A binder for this site has to cover exposed hydrophobic side chains on a few β-strands and a loop, while also accommodating the charged groups and free backbone atoms around them. Burying the former is favorable, but stripping water from the latter is costly unless a new partner replaces it. The target is an FHA domain-containing protein from Paenibacillus tyrfis, possibly just one domain of it, and the binder is a helical miniprotein of 92 residues. All structures and binding effects here are inferred by computation, not observed.

Target sequence: MLLLKGDHIRLKDGRAVEVLDTWGIARCHAKVSFDDGSIALIISERDVAALISRPALERKKWGGGKRVN

Starting design: SSEEEEEEELEEEAEKLKKELKAMAREGLEIIDEKGEKGSPSFVETVREFLEEVLDEEEFEAIGNARLLLEKLKSLKNFAKDVIEMLKKELS

The two are predicted to dock like this:
Amino acid sequence: MLLLKGDHIRLKDGRAVEVLDTWGIARCHAKVSFDDGSIALIISERDVAALISRPALERKKWGGGKRVN
Amino acid sequence: SSEEEEEEELEEEAEKLKKELKAMAREGLEIIDEKGEKGSPSFVETVREFLEEVLDEEEFEAIGNARLLLEKLKSLKNFAKDVIEMLKKELS
């Protein structure tokens, strides 16, 4: 699965994480953070069970131009 | 032509980055060989797989566009720096 910065995902071991950064060609590697602040490296195709939410997609739904306070 | 000169410059820059990245990957693999037992087996093995992919020229050869390749290599340099810092923290 393609991962983006800011994605909230569930790993196959059941833990929820936030995607901090990604890189890949054949496989998507991701630096992720757990709720306790610890950080790990995962491989999307091996380790991800589901996408929980994608804030980047939600920002696109808001549409153009408006500045945030 | 200027288009041919631009492509040559991009290819030269990409080769420099590949050499830097391979050096970073070899450094990381040496750290794993020396201290890997100190870290979580799952984390250390995942980092090893990542660094071995950085050394695998066939993946970069799949990108035929020099400009796209250069963009991928620049982002890889940033990502790999973070991974190596994580590795050093885990194995310190």

The starting design, which serves as the first lead, lays helices 2 and 4 against the target's strands, around Trp23, His29 and Leu41. Helix 3 and the loop after it reach the target's Ile25.

With K72H and F79Y, the binder ends up binding far worse in the prediction. In helix 4, Lys72 hydrogen-bonds to the target's Trp23 and the backbone of Gly24, while Phe79 lies across target residues Asp21, Thr22, Trp23, His29, Ala30 and Leu41. The mutant cannot be placed reliably. Histidine may lack the reach, or the tyrosine hydroxyl may lack room.

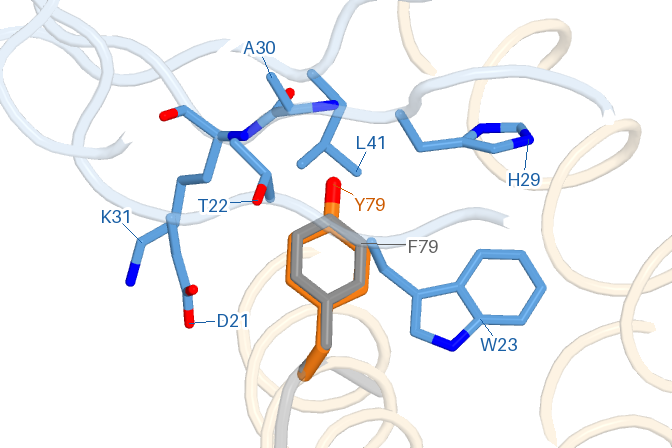
F79Y beside target Trp23, His29 and Leu41, with the old side chain gray, the new one orange and target residues blue. Only one of the repeated predictions is pictured each time, with dashes for its possible hydrogen bonds; the text follows the consensus of the predictions, so the two can differ.

The mutant carrying A23R, T46N, E59V and A62S is marked by higher predicted affinity. In helix 2, Thr46 rests on target Leu41, Ile42, Ile43 and Arg46, hydrogen-bonding to the last. Asn46 keeps that bond, and its amide, both donor and acceptor, adds bonds to the target's Asp47 and Leu41 backbone. In helix 3, Val59 packs against target Ile25, which the glutamate only grazed. The binder's Ser62 brushes Ile25, and its Arg23 has no lasting contact. Positions 46 and 59 offer the likeliest explanations, but neither is isolated. All four substitutions enter the current lead.

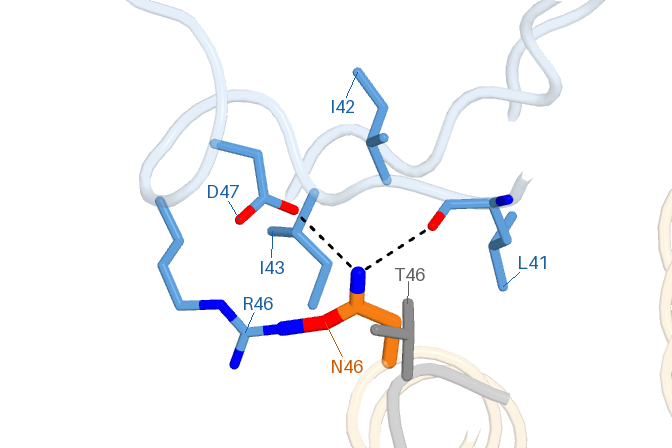
T46N beside target Leu41, Ile43, Arg46 and Asp47.

Next to the current lead, the K72M variant is predicted to bind worse. Methionine preserves the lysine's packing on target Ile25, but has no amine to offer the backbone of target Gly24. The bond from the binder's main chain to target Trp23 also disappears. A hydrocarbon stem alone seems insufficient here.

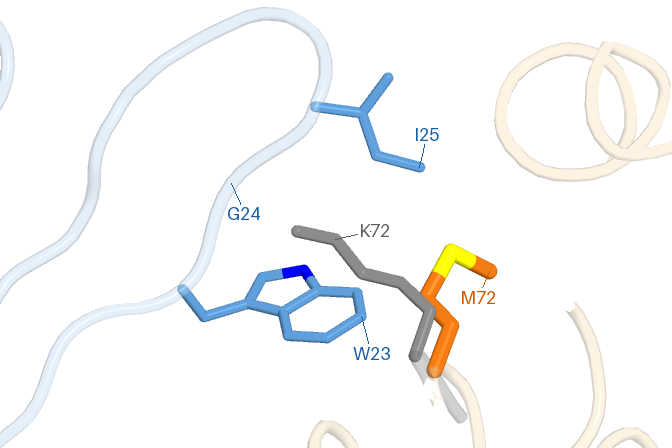
K72M beside target Trp23, Gly24 and Ile25.

As for E45D with V59F, modelled binding ends up weaker. The shorter Asp45 loses the glutamate's salt bridge to target Arg46. Phe59 reaches target Trp23 as well as Ile25, and the binder's Phe50 gains Trp23, but its Phe60 leaves Ile25 and its Lys72 loses its hydrogen bonds. The large ring may win contacts at its neighbors' expense.

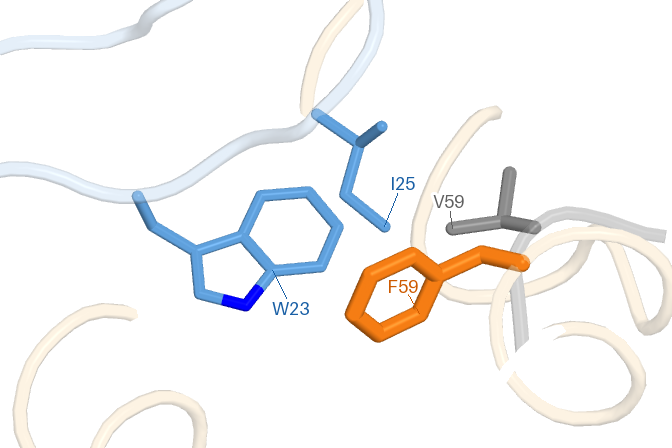
V59F beside target Trp23 and Ile25, with the old binder laid onto the new pose.

The E53Q, S75P mutant shows a drop in computed affinity. Glu53, in helix 2, rests on target His29 and hydrogen-bonds to it and to the backbone of target Arg27. Gln53 keeps those bonds and adds one to the target's Ala26 backbone, but loses the packing and the charge. Pro75, like the serine, only skims target Trp23. Proline may strain helix 4, though the two effects cannot be separated.

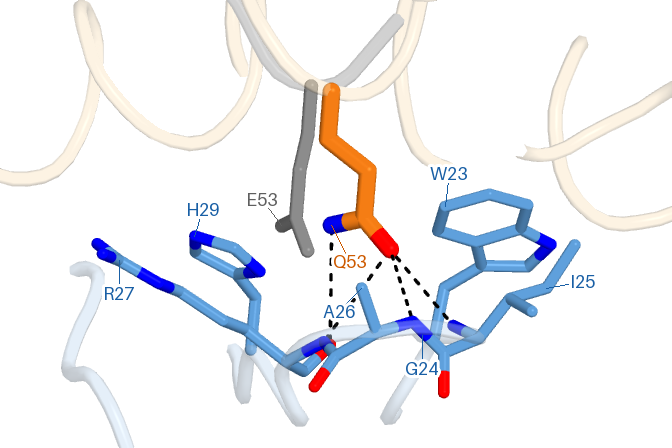
E53Q beside target Ala26, Arg27 and His29.

Compared with the current lead, the variant with V47A, F50W, K72D and L76R is expected to bind far worse. No dependable pose emerges. In the lead, Val47 and Phe50 cover target Leu41, Phe50 also meets His29, and Leu76 rests on target Trp23. The substitutions reshape that cover, put a charge beside the tryptophan and reverse the charge of Lys72, so several causes are plausible.

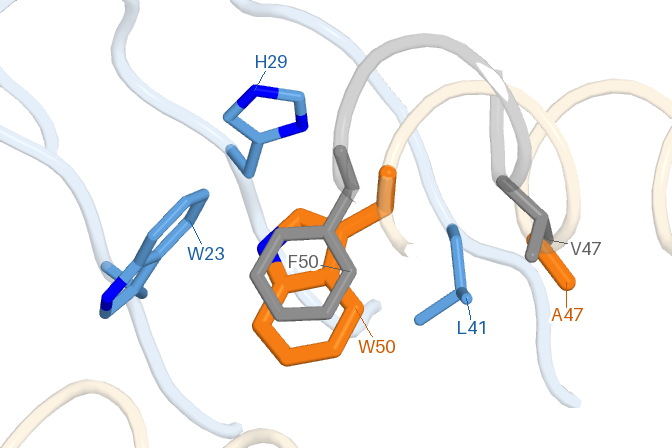
F50W and V47A beside target Trp23, His29 and Leu41.

With E53A alone, the binder ends up with far weaker predicted binding and no settled position on the target. A methyl group cannot replace the carboxylate's hydrogen bonds to target His29 and the Arg27 backbone. Glu53 therefore appears to be a polar anchor that holds helix 2 against the target's loop.

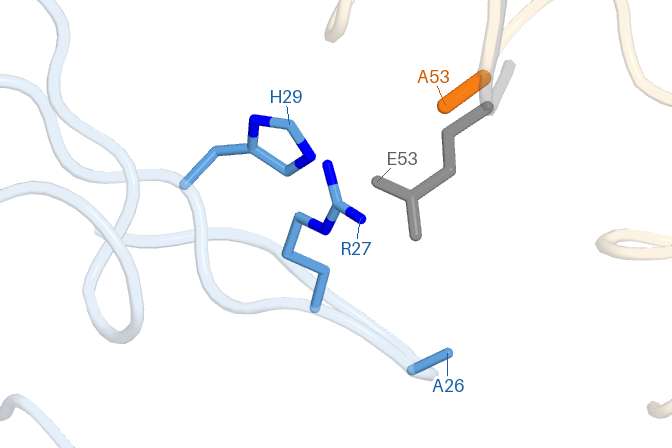
E53A beside target Ala26, Arg27 and His29.

For F79Y with D82I, the calculation signals a steep fall in affinity, and the pose is uncertain. Isoleucine cannot form the salt bridge that Asp82, in helix 4, makes with target Lys31. Both mutants containing Tyr79 fare badly, which suggests that the closely surrounded ring has no space for a hydroxyl, but each carries a second substitution.

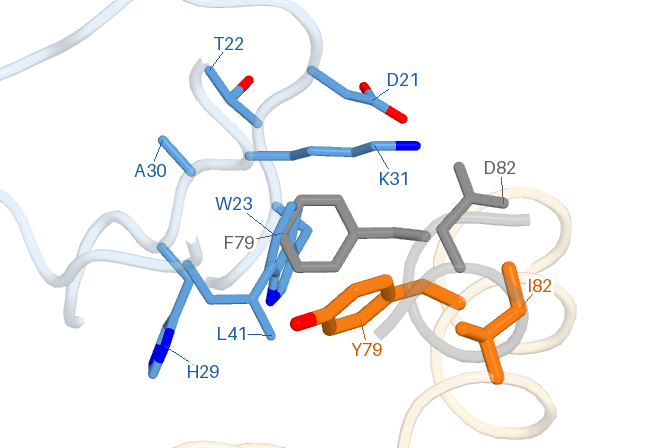
F79Y and D82I beside target Asp21, Trp23, His29 and Lys31.

Set against the current lead, the S62Y variant binds worse in the model. Ser62 only brushes target Ile25, and the larger tyrosine finds no steady contact at all. So small a change at the interface does not explain the loss.

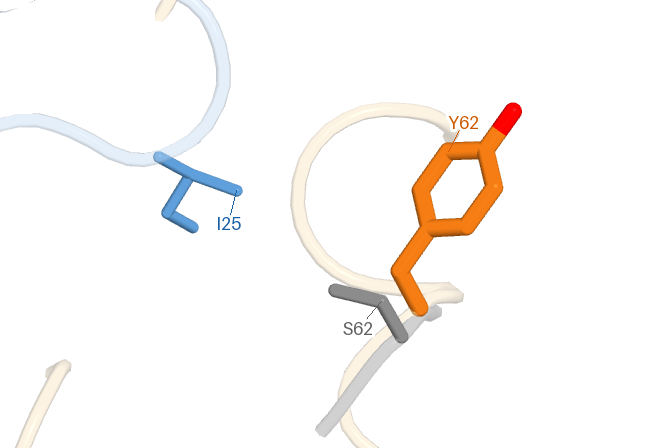
S62Y near target Ile25.

As for F50W on its own, predicted binding ends up far worse, without a credible pose. Phe50 fits against target His29 and Leu41, and the wider indole probably cannot occupy that space. This substitution could by itself account for the outcome of the earlier mutant that contained it.

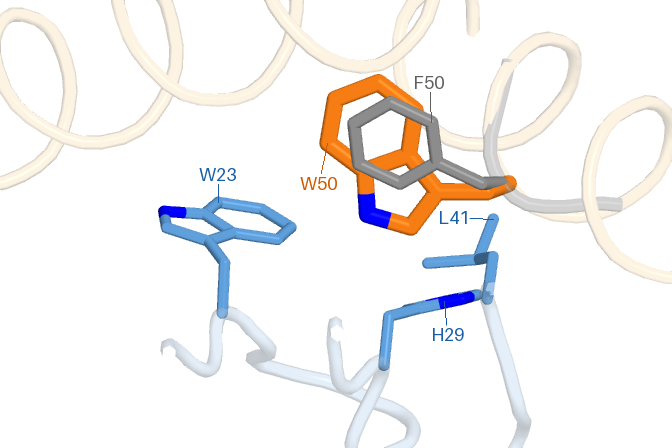
F50W beside target Trp23, His29 and Leu41, with the mutant laid onto the earlier design's pose.

The F50A, D82Y mutant registers much lower computed affinity and cannot be positioned with confidence. Alanine removes the ring that covers target His29 and Leu41, and tyrosine removes the charge paired with target Lys31. Taken with F50W, this suggests that position 50 needs a close fit in size, although D82Y may share the responsibility.

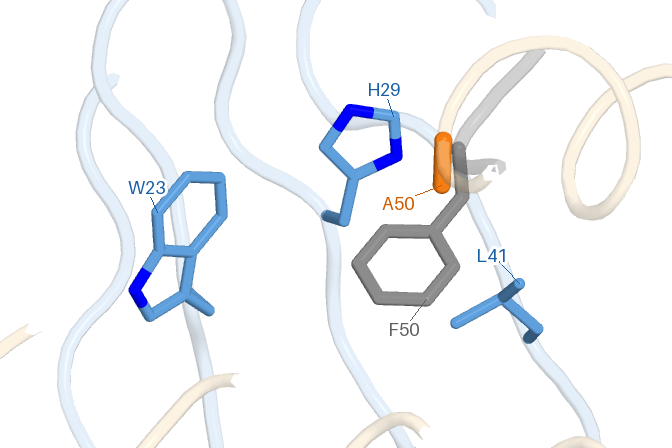
F50A beside target Trp23, His29 and Leu41, with the mutant laid onto the earlier design's pose.

Relative to the current lead, the V59H, F60V variant is predicted to bind far worse. Residue 59 trades target Ile25 for Trp23, while Val60 loses the phenylalanine's hold on both. The binder's Phe50 picks up Trp23, but its Lys72 again loses its hydrogen bonds. Both rings tried at position 59 accompany that loss, hinting that bulk there disturbs the fit around the target's loop.

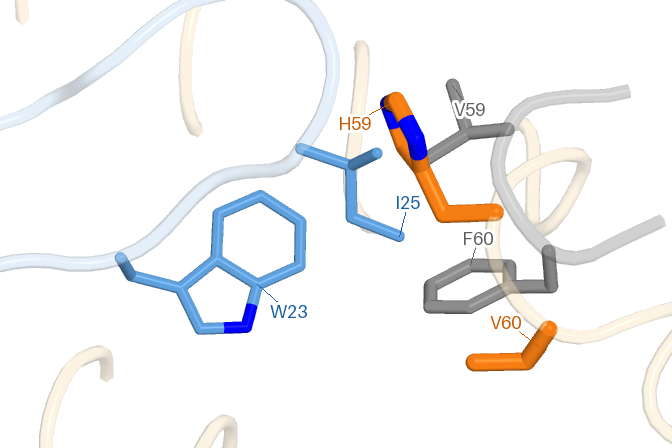
V59H and F60V beside target Trp23 and Ile25.

With F60A and F79M, modelled binding ends up far poorer, and no trustworthy pose remains. Alanine is too short to span target Trp23 and Ile25 as Phe60 does. Methionine is hydrophobic, but lacks the flat, rigid face that Phe79 presents to the target's strands. Either loss could be decisive.

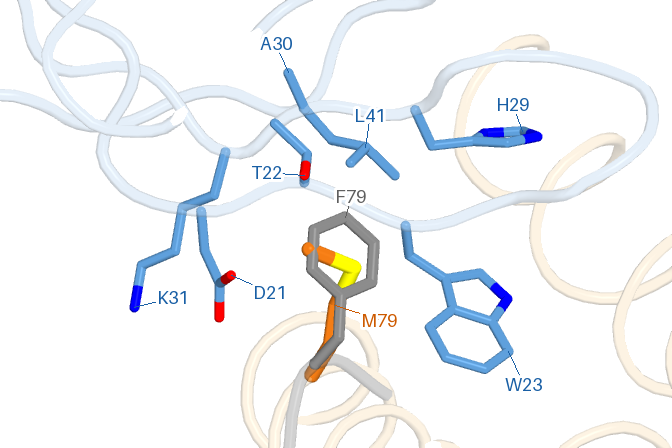
F79M beside target Trp23, His29, Ala30 and Leu41.

The mutant with E9R and E71R shows a rise in predicted affinity. Neither position, in helices 1 and 4 respectively, touches the target steadily before or after. The only new contact is between the binder's Phe50 and target Trp23, and since poorer mutants have it too, the contacts do not explain the gain. The arginines might ease repulsion within this glutamate-rich binder. Both join the current lead.

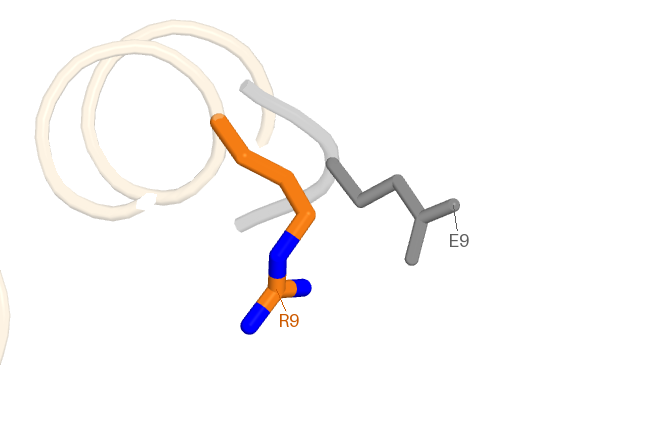
E9R, with no target residue close enough to be drawn.

Beside this lead, the variant with N46R, E49V, I63F and L76F is expected to bind worse. The binder's new Arg46 forms a salt bridge with target Asp47, but gives up the asparagine's bond to the Leu41 backbone and sits near the target's own Arg46, a like charge. Val49 touches target Arg27 and Ile43 but loses the glutamate's salt bridges to target Arg27 and Arg46. Phe63 and Phe76 keep their predecessors' partners, target Ile25 and Trp23, while the binder's Phe60 slips off Trp23. Poorer charge matching is one reasonable reading.

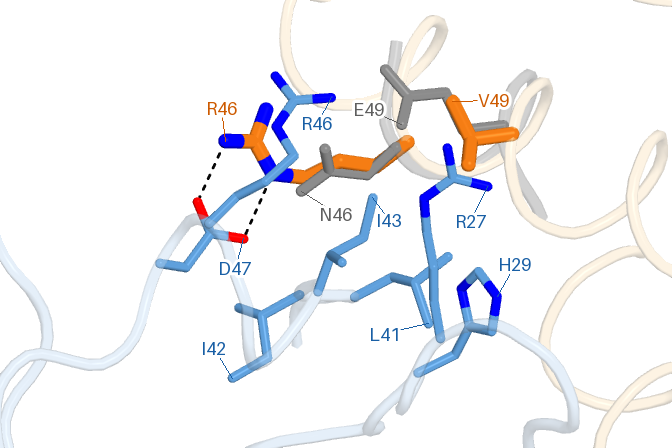
N46R and E49V beside target Arg27, Ile43, Arg46 and Asp47.

As for V83Y, the binder ends up far weaker by prediction, with no well-defined pose. Val83, in helix 4, sits against target Leu41, which the binder's Phe79 and Met86 also contact. A tyrosine probably overfills this crowded spot.

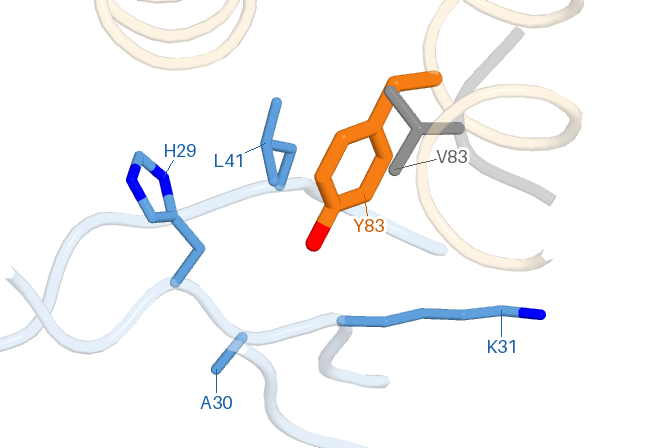
V83Y beside target His29, Lys31 and Leu41.

The L76A mutant registers higher computed affinity. Alanine still touches target Trp23, as leucine did. The binder's Glu53 now packs on Trp23 and bonds to the backbone of target Ile25, giving up a salt bridge to Arg27, and its Asn46 gains packing on target Leu41. The smaller side chain may let the surfaces settle closer together. The substitution is kept.

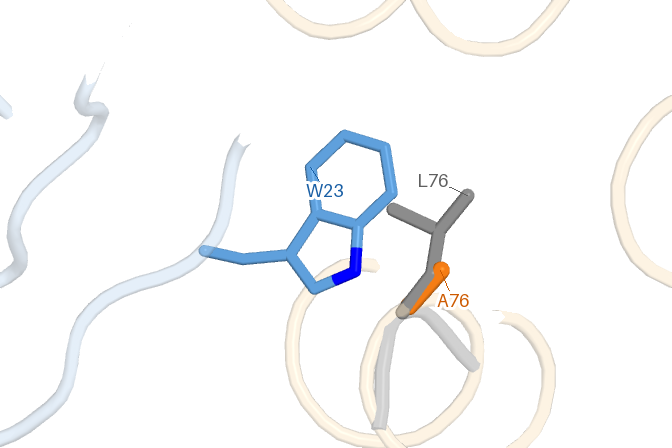
L76A beside target Trp23.

This last mutant is the best design overall, carrying E9R, A23R, T46N, E59V, A62S, E71R and L76A. It is predicted to bind far better than the starting design, with a confidently modelled interface.

Final design: SSEEEEEERLEEEAEKLKKELKRMAREGLEIIDEKGEKGSPSFVENVREFLEEVLDEEVFESIGNARLLLRKLKSAKNFAKDVIEMLKKELS

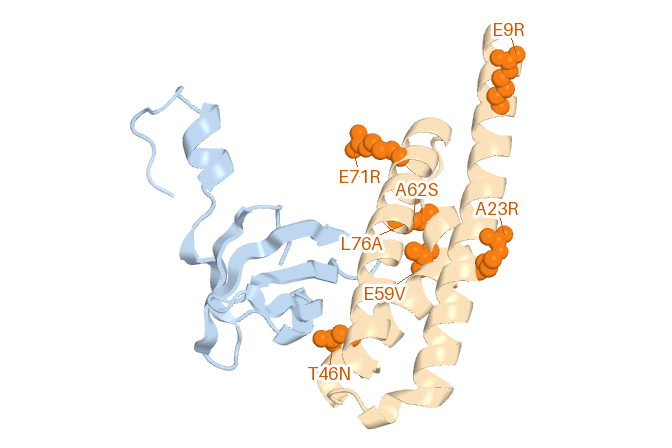
The final complex, with the target pale blue, the binder pale orange and side chains that differ from the start as orange spheres.

For this target, the predictions favor a closely fitted hydrophobic cover over its Trp23, Ile25, His29 and Leu41. On the binder, that means phenylalanine at 50, 60 and 79, compact valines at 47, 59 and 83, Ile63 and Met86 at the edges, and a small residue at 76. Around this cover they favor polar side chains with specific partners: Glu53 for the target's His29 and loop backbone, Lys72 for its Gly24 backbone, Asn46 for its Leu41 backbone, Glu49 for its Arg27 and Arg46, and Asp82 for its Lys31.

Single substitutions give the firmest evidence, and their predicted effects argue against enlarging binder positions 50, 62 and 83 or removing the polar ends of Glu53 and Lys72. Combined substitutions more tentatively warn against tyrosine at 79, rings at 59, proline in helix 4 and the loss of acidic residues that face the target's positive charges.